A nanobody against a muconolactone Delta-isomerase family protein

The starting design was a nanobody that lay across a helix and a neighbouring loop and strand of its target, a muconolactone Delta-isomerase family protein from Actinomycetes. All structures here were computed rather than measured, and each change in binding reflects how a structure prediction model rated that variant's interface.

Target: MEFLVRLETQLPATMSPAERNALLERESAQGRELRRDGVIKAIWRLPGRLANVGIWTVDGAEALHSALASLPAWPWMTVTVTTLAAHPLMSDETQQSSPGARPPAEVPQKSACRILPGQSACCDSR

Starting nanobody: EVQLVESGGGLVQAGGSLRLSCVASGITISDHLLAWYRQPPGNERDWVATIFGDETDYADSVKGRFTVSRDNAKNTLYLQMNSLEPEDTATYYCWDYDLGIWGQGTLVTVSS

Folding the sequences together gives this model.
């Protein structure tokens, strides 16, 4: 499932600068881990504040909560979550040409792959 | 790819000054939370200074002697180090909170 997640961190004024930076170091490392694991699919900074908005991909609300709670700064975060569903306009056709997309190869369903009587598929090309 | 590269380290006598630079390539860091850390020989890495927007913070051991700043036009983070002491001897690293990445470090040696 995909979730639109906005989070903002407000650390208490009583936290010393050294404690704050140690926490931020651990927070950053955990963020990279969530990114590497595919939990954070996309992320944008909100300029001028310690905040971001992102697309989180997890297996439901409990998994989302666990992923958010794994962030060291979790006790000081304000989090807004919006559940997303696939939109038909994104899935209906050929993939748009992302930058760097190749021209369509001529990959005719060609003679190298023939269906014979009594067989269900021709090229198990894959 | 995205990199942070420190420079400006070297040998300096106590009471001297150095300015370290950290140049970012592959991304604009103008609105990032950035920090300097240092690792003395044989010891753990210590936080030195942080800059975020116009706000700066410093470790107690360097307050009044070190100044962190940023030049957005050059995509560069600076550390001005004045009144250097032998205890400031370390490899200095820049760190980007948003990317979670470190530079390769620049060695500062302060002789007595």
């Amino acid at each position: 499932m995909e979730f639109l997640v906005r989070l903002e961190t407000q650390l208490p004024a009583t936290m010393s600068p050294a404690e704050r930076n140690a926490l931020l170091e651990r927070e950053s490392a955990q963020g990279r881990e969530l990114r590497r694991d595919g939990v954070i699919k996309a992320i944008w900074r909100l300029p001028g504040r310690l905040a971001n908005v992102g697309i989180w991909t997890v297996d439901g609300a409990e998994a989302l909560h666990s992923a958010l709670a794994s962030l060291p700064a979790w006790p000081w975060m304000t989090v807004t979550v919006t559940t997303l569903a696939a939109h038909p306009l994104m899935s209906d056709e050929t993939q748009q040409s992302s930058p760097g997309a190749r021209p369509p190869a001529e990959v005719p369903q060609k003679s190298a792959c023939r269906i014979l009587p009594g067989q269900s598929a021709c090229c198990d090309s894959r | 790819e995205v990199q942070l590269v420190e420079s400006g380290g070297g040998l300096v006598q106590a009471g001297g000054s150095l300015r370290l630079s950290c140049v970012a390539s592959g991304i604009t860091i103008s609105d990032h939370l950035l920090a300097w850390y240092r690792q003395p020989p044989g010891n753990e890495r210590d936080w030195v200074a942080t800059i975020f927007g116009d706000e700066t913070d410093y470790a107690d051991s360097v307050k009044g002697r070190f100044t962190v700043s940023r030049d957005n036009a050059k995509n560069t983070l600076y550390l001005q180090m004045n009144s250097l002491e032998p205890e400031d001897t370390a490899t200095y690293y820049c760190w980007d909170y948003d990317l979670g990445i470190w530079g390769q470090g620049t060695l500062v040696t302060v002789s007595s």

Residues are numbered sequentially along each chain, not by an antibody scheme. The nanobody's framework residues Tyr37, Trp47 and Trp102, together with Trp95 and Tyr97 of CDR3, covered the target's helix between Pro17 and Ser28. From CDR2, Phe52 rested on the target's loop at Arg49 and Leu50, and Asp57 paired with its Arg20. Asp31 of CDR1 reached the target's Arg45 on the strand.

The first trial made two swaps in CDR3, Asp98→Glu and Gly100→His. Asp98 had formed a salt bridge with the target's Arg45, and Gly100 a backbone hydrogen bond with its Ser28. The variant was predicted to bind far better and became the current lead. Glu98 kept the bridge and also packed against Arg45, while His100 kept the backbone bond, added another bond to Ser28, and lay against Ser28, Ala29 and Arg32. Both longer side chains covered more of the target, so neither could be given the credit alone.

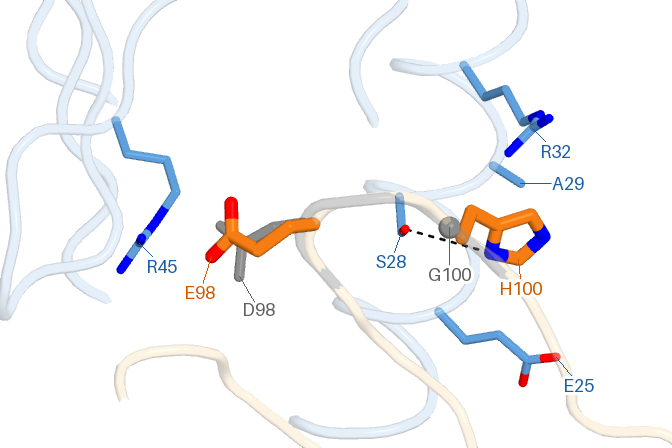
Asp98→Glu and Gly100→His near the target's Ser28, Ala29, Arg32 and Arg45, with old side chains gray, new ones orange and target residues blue. Throughout, dashed lines are the polar contacts of just the one model drawn; the text follows the consensus of the predictions, so the two can differ.

Leu99→Ile altered a CDR3 residue whose only contact was a backbone hydrogen bond to the target's Arg32. Predicted binding was far worse, and the model could not place the nanobody reliably. Isoleucine branches right beside the backbone, which may have hindered the loop shape that this bond required.

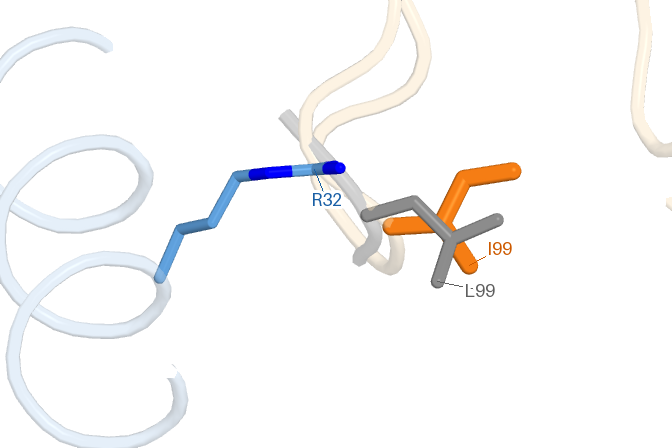
Leu99→Ile, overlaid on the earlier pose, with the target's Arg32.

Next, Asp57→Tyr was combined with Leu99→Asp. Asp57 had touched the target's Pro17 and formed a salt bridge with Arg20, while Leu99 had its backbone bond to Arg32. This pair was predicted to bind far worse and gave no dependable pose. Tyrosine cannot form a salt bridge, but the change at 99 could equally have been responsible.

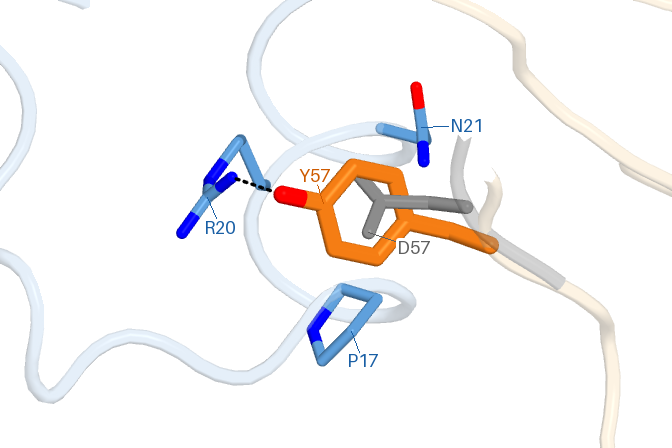
Asp57→Tyr with the target's Pro17, Arg20 and Asn21.

Glu98→Trp replaced the CDR3 acid that packed and paired with the target's Arg45. The prediction was for far worse binding, with no trustworthy placement. Tryptophan can stack on arginine, but here a bulky neutral ring was apparently no substitute for an opposite charge.

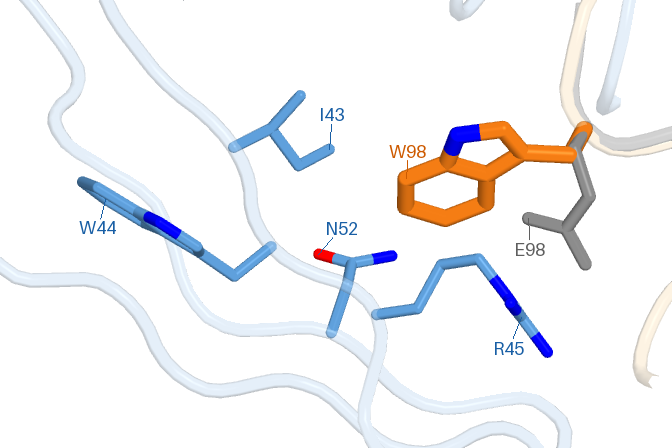
Glu98→Trp, overlaid on the earlier pose, with the target's Ile43, Trp44, Arg45 and Asn52.

Thr50→Leu in CDR2 came together with Glu98→Asp. Thr50 had hydrogen-bonded to the target's Asn21, and Glu98 had lain against Arg45 in a salt bridge. The variant was predicted to bind worse. Leu50 of the nanobody only grazed Arg20, Asn21 and Leu24, and Asp98 kept the bridge without the packing. Trp47 also lost its bond to Asn21 and its contact with Ala18, and Asp57 left Pro17. Leaving Asn21 without these polar partners was a plausible cost, though the shorter acid may have contributed.

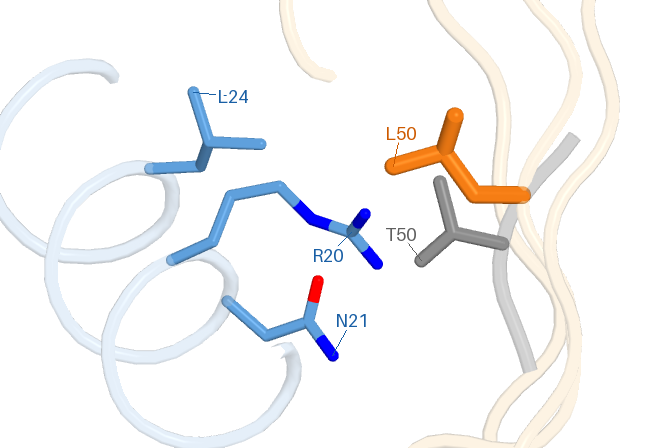
Thr50→Leu with the target's Arg20, Asn21 and Leu24.

His100→Ser shrank the CDR3 residue that bonded to the target's Ser28 and packed on Ser28, Ala29 and Arg32. Predicted binding was about the same, and the current lead kept histidine. Serine made backbone bonds to Ser28 and Arg32, touched both, and bonded to the backbone of Ala29, while the nanobody's Tyr37 gained a bond to the backbone of Asn21. A small polar side chain seemed able to serve this stretch of helix as well as a ring.

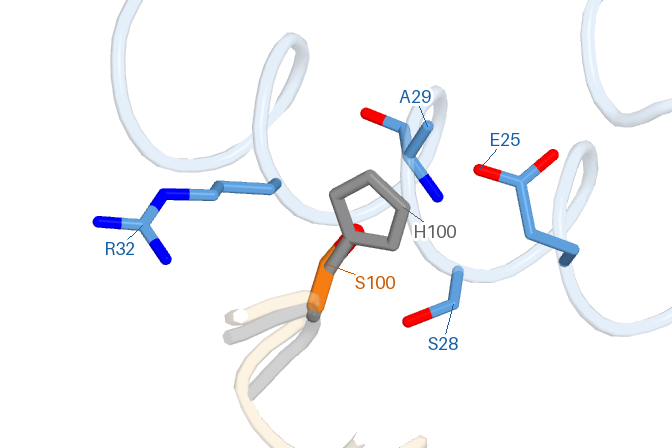
His100→Ser with the target's Glu25, Ser28, Ala29 and Arg32.

In CDR2, Phe52→Ile exchanged the ring that rested on the target's Arg49 and Leu50. It was predicted to bind far worse, and its position on the target was uncertain. Hydrophobicity alone seemed insufficient, perhaps because a flat ring fits against this loop in a way a branched chain cannot.

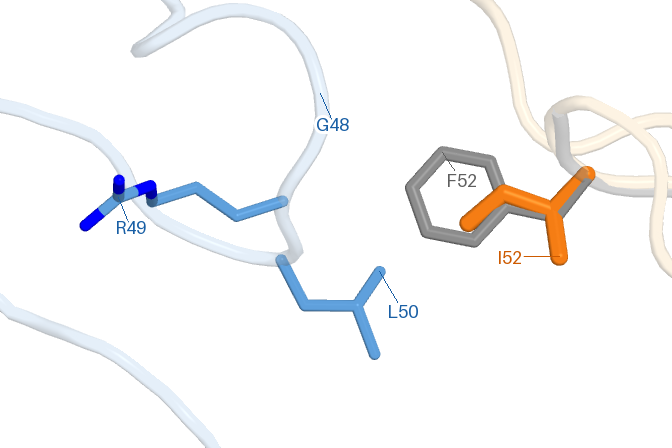
Phe52→Ile, overlaid on the earlier pose, with the target's Gly48, Arg49 and Leu50.

The following trial joined Phe52→Tyr with Tyr97→Trp. Phe52 had covered the target's Arg49 and Leu50, and Tyr97 in CDR3 had packed on Leu24, Glu27, Ser28 and Leu50, with a backbone bond to Ser28. Binding was predicted to be far worse, and no convincing complex emerged. Both swaps kept an aromatic side chain but enlarged it, so crowding at either site was possible.

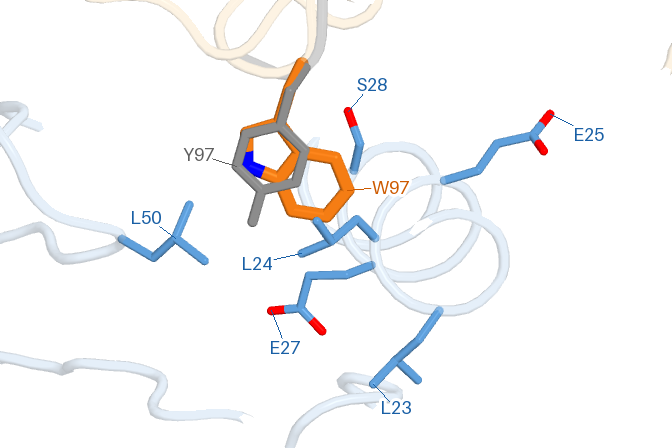
Tyr97→Trp, overlaid on the earlier pose, with the target's Leu24, Glu27, Ser28 and Leu50.

Leu33→Phe enlarged a CDR1 residue that, in the current lead, only brushed the target's Leu24 and Leu50. The model predicted worse binding. Phe33 did pack on both leucines, and Asp57 gained packing on Arg20, but the nanobody's Trp95 lost its contact with Ser28. The ring may have filled its own space at the expense of a neighbour's fit.

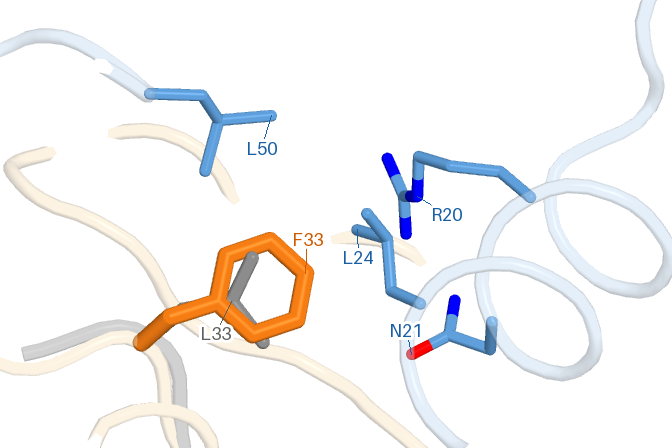
Leu33→Phe with the target's Arg20, Asn21, Leu24 and Leu50.

Asp57→Lys reversed the charge of the CDR2 residue that touched the target's Pro17 and paired with Arg20. This variant was predicted to bind far worse and could not be placed with confidence. Lysine would face a like charge in Arg20, probably turning an attraction into a repulsion.

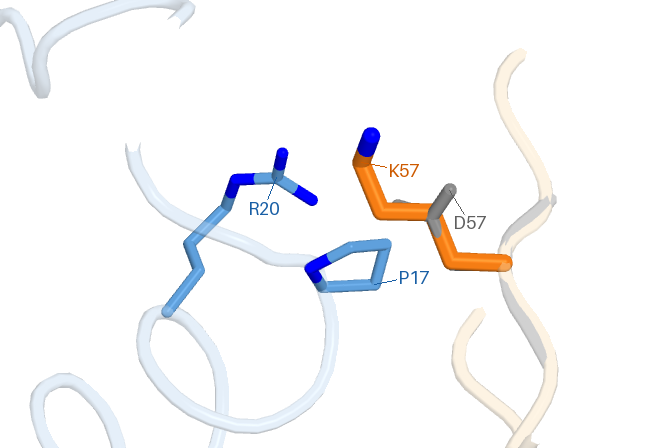
Asp57→Lys, overlaid on the earlier pose, with the target's Pro17 and Arg20.

Leu33→His returned to the CDR1 position in light contact with the target's Leu24 and Leu50. Far worse binding was predicted, without a reliable pose. Histidine may have shared phenylalanine's awkward ring shape while also bringing polar atoms up against two hydrophobic side chains.

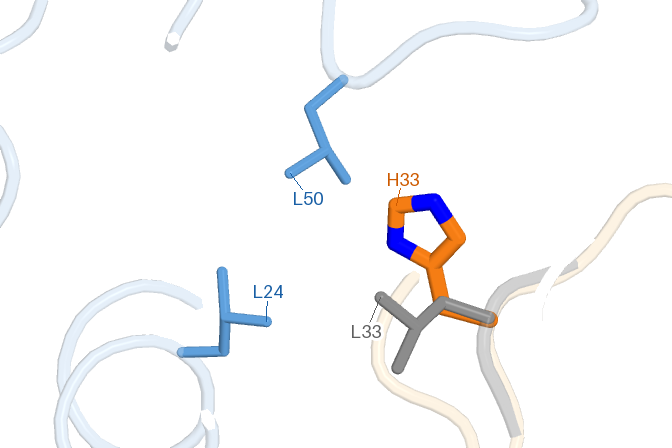
Leu33→His, overlaid on the earlier pose, with the target's Leu24 and Leu50.

With Phe52→Asp, an acid took the place of the ring lying on the target's Arg49 and Leu50. Predicted binding fell far below that of the current lead, and the pose was unresolved. Although an arginine was nearby, this site appeared to call for a broad packing surface more than a countercharge.

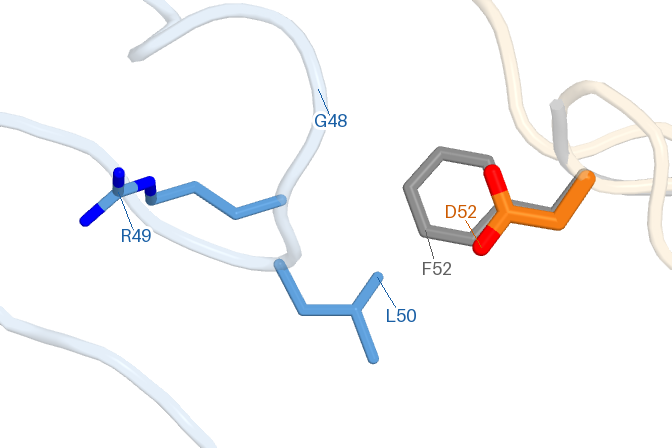
Phe52→Asp, overlaid on the earlier pose, with the target's Gly48, Arg49 and Leu50.

Asp31→Gly removed the side chain of a CDR1 residue whose backbone bonded to the target's Arg45. It was predicted to bind worse. The backbone bond survived and the nanobody's His32 gained a bond to Arg45, so the contacts did not explain the decline. Less negative charge near the arginine, or a looser loop, might have been the cause.

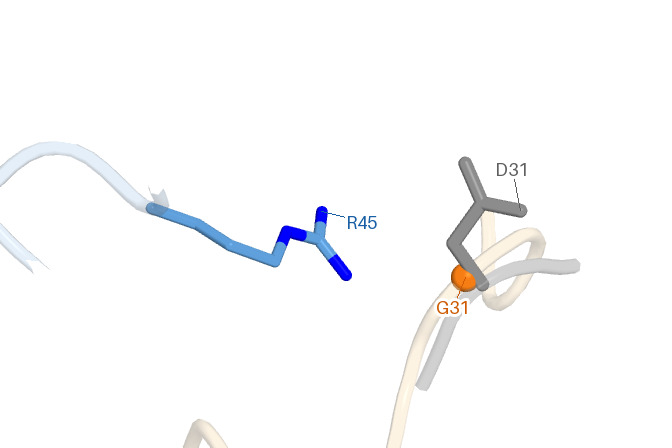
Asp31→Gly with the target's Arg45.

Next door in CDR1, His32→Lys changed a residue at the very edge of the target's Arg45. The variant was predicted to bind far worse, with no credible placement. Little direct contact was at stake, but a positive charge beside Arg45 would likely be unfavourable.

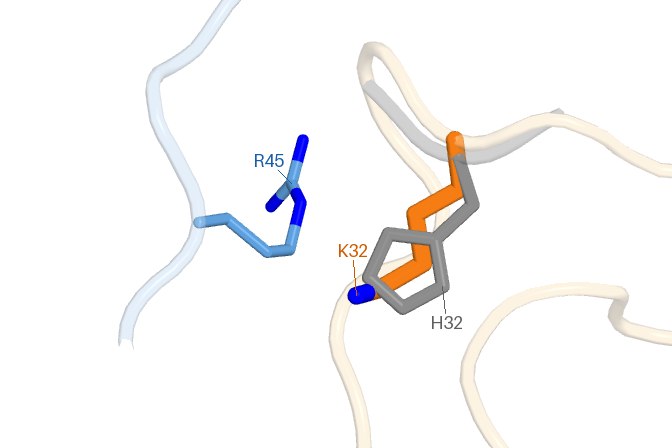
His32→Lys, overlaid on the earlier pose, with the target's Arg45.

Thr50→His and Leu99→Tyr were then tried together, at the nanobody residues that bonded to the target's Asn21 and, through the backbone, to Arg32. The pair was predicted to bind far worse and found no dependable pose. Either new ring might have been too bulky, and the trial could not separate them.

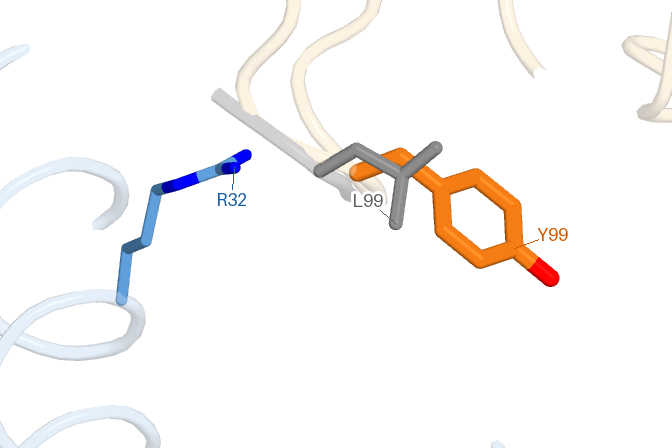
Leu99→Tyr, overlaid on the earlier pose, with the target's Arg32.

Leu99→Gly took away the side chain at the CDR3 position whose backbone bonded to the target's Arg32. This design was predicted to bind better and became the current lead. The bond remained, while the nanobody's His32 now packed and bonded with Arg45, and Phe52 extended its contact to Gly48. Glycine's backbone freedom may have let the loop relax and the rest of the nanobody settle closer.

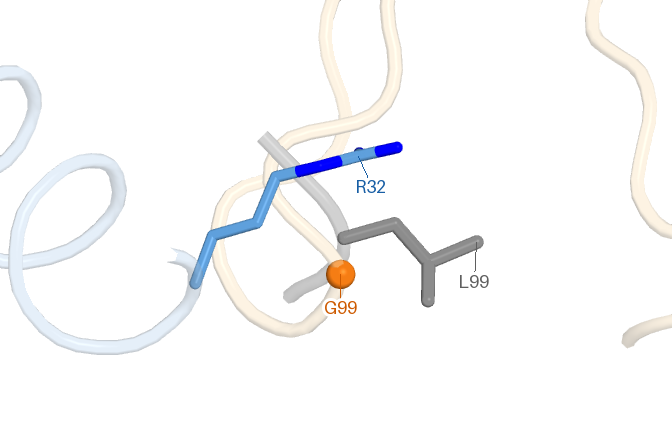
Leu99→Gly with the target's Arg32.

Asp96→Thr altered a CDR3 residue that scarcely reached the target's Ser28. Predicted binding was far worse, and the model had little confidence in any pose. So faint a contact could not account for this, and the acid may instead have supported the loop's shape or charge.

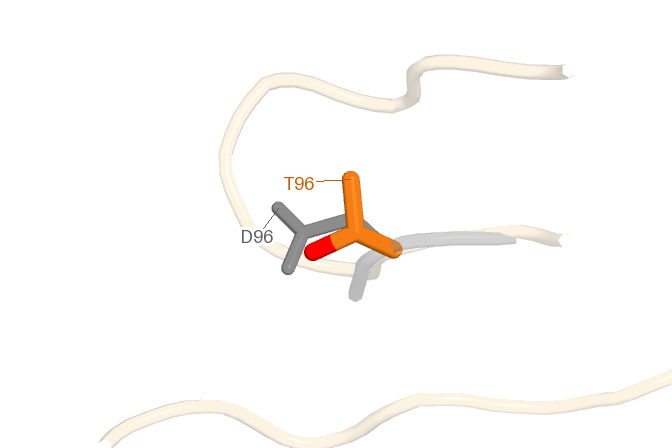
Asp96→Thr, overlaid on the earlier pose, with no target residue close enough to be drawn.

Asp96→Glu lengthened the same residue on the fringe of the target's Ser28. Better binding was predicted, and this became the current lead. Glu96 itself still hardly met the target. Elsewhere, Asp31 regained its backbone bond to Arg45, Glu98 regained its salt bridge, and His100 packed on Glu25, although His32 lost its bond to Arg45. The benefit was probably indirect, with the longer acid keeping the charge while adjusting how the loop sat.

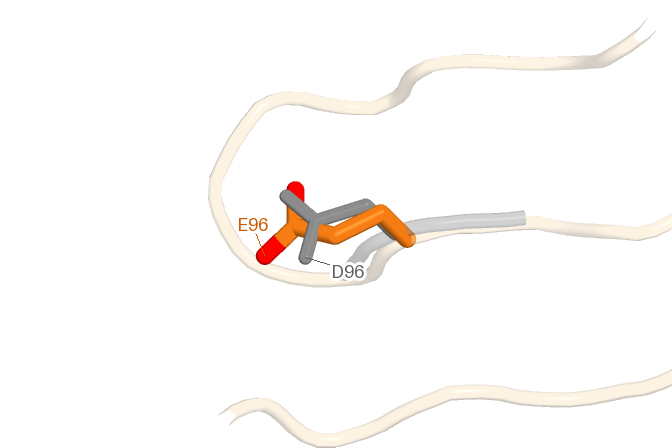
Asp96→Glu, with no target residue close enough to be drawn.

Gly99→Tyr put a large ring on the CDR3 residue whose backbone bonded to the target's Arg32. It was predicted to bind far worse and could not be positioned reliably. With tyrosine now tried alone, the result supported the idea that this position needed backbone freedom and tolerated bulk poorly.

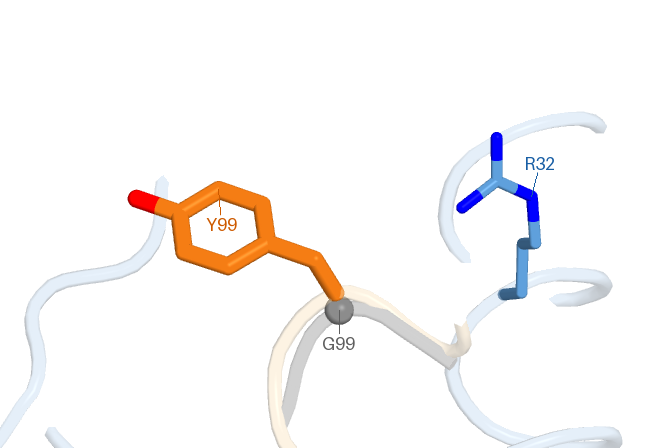
Gly99→Tyr, overlaid on the earlier pose, with the target's Arg32.

The best design overall carried Asp96→Glu, Asp98→Glu, Leu99→Gly and Gly100→His, all in CDR3. It was predicted to bind far better than the starting design, with a confidently modelled interface.

Final nanobody: EVQLVESGGGLVQAGGSLRLSCVASGITISDHLLAWYRQPPGNERDWVATIFGDETDYADSVKGRFTVSRDNAKNTLYLQMNSLEPEDTATYYCWEYEGHIWGQGTLVTVSS

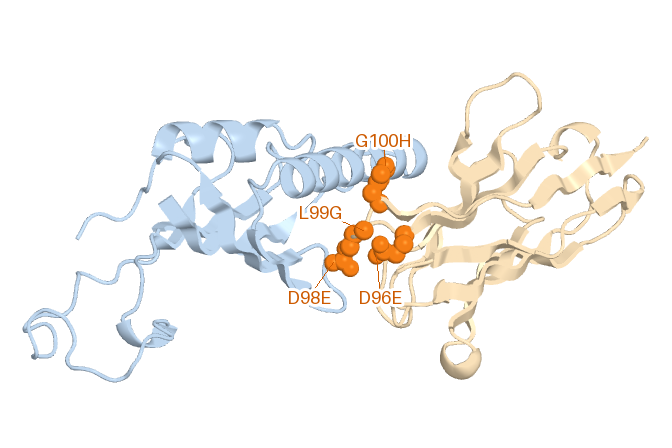
The whole final complex, with the target pale blue, the nanobody pale orange and the side chains that differ from the start as orange spheres.

For this target, the predictions favoured a binder that covered the helix with aromatic side chains and met the flanking arginines with acids. The nanobody's Trp47, Trp95, Tyr97 and Trp102 carried the helix packing, and Tyr37, Trp47 and Thr50 supplied hydrogen bonds to the target's Asn21. Phenylalanine at 52 suited the target's loop from Gly48 to Leu50. Asp57 answered Arg20, while Asp31 and Glu98 answered Arg45. Within CDR3, the predictions preferred glutamate at 96, glycine at 99 and a hydrogen-bonding histidine or serine at 100. They disfavoured lysine at 32 or 57, rings at 33, isoleucine or aspartate at 52, loss of the acid at 31, 96 or 98, and isoleucine or tyrosine at 99.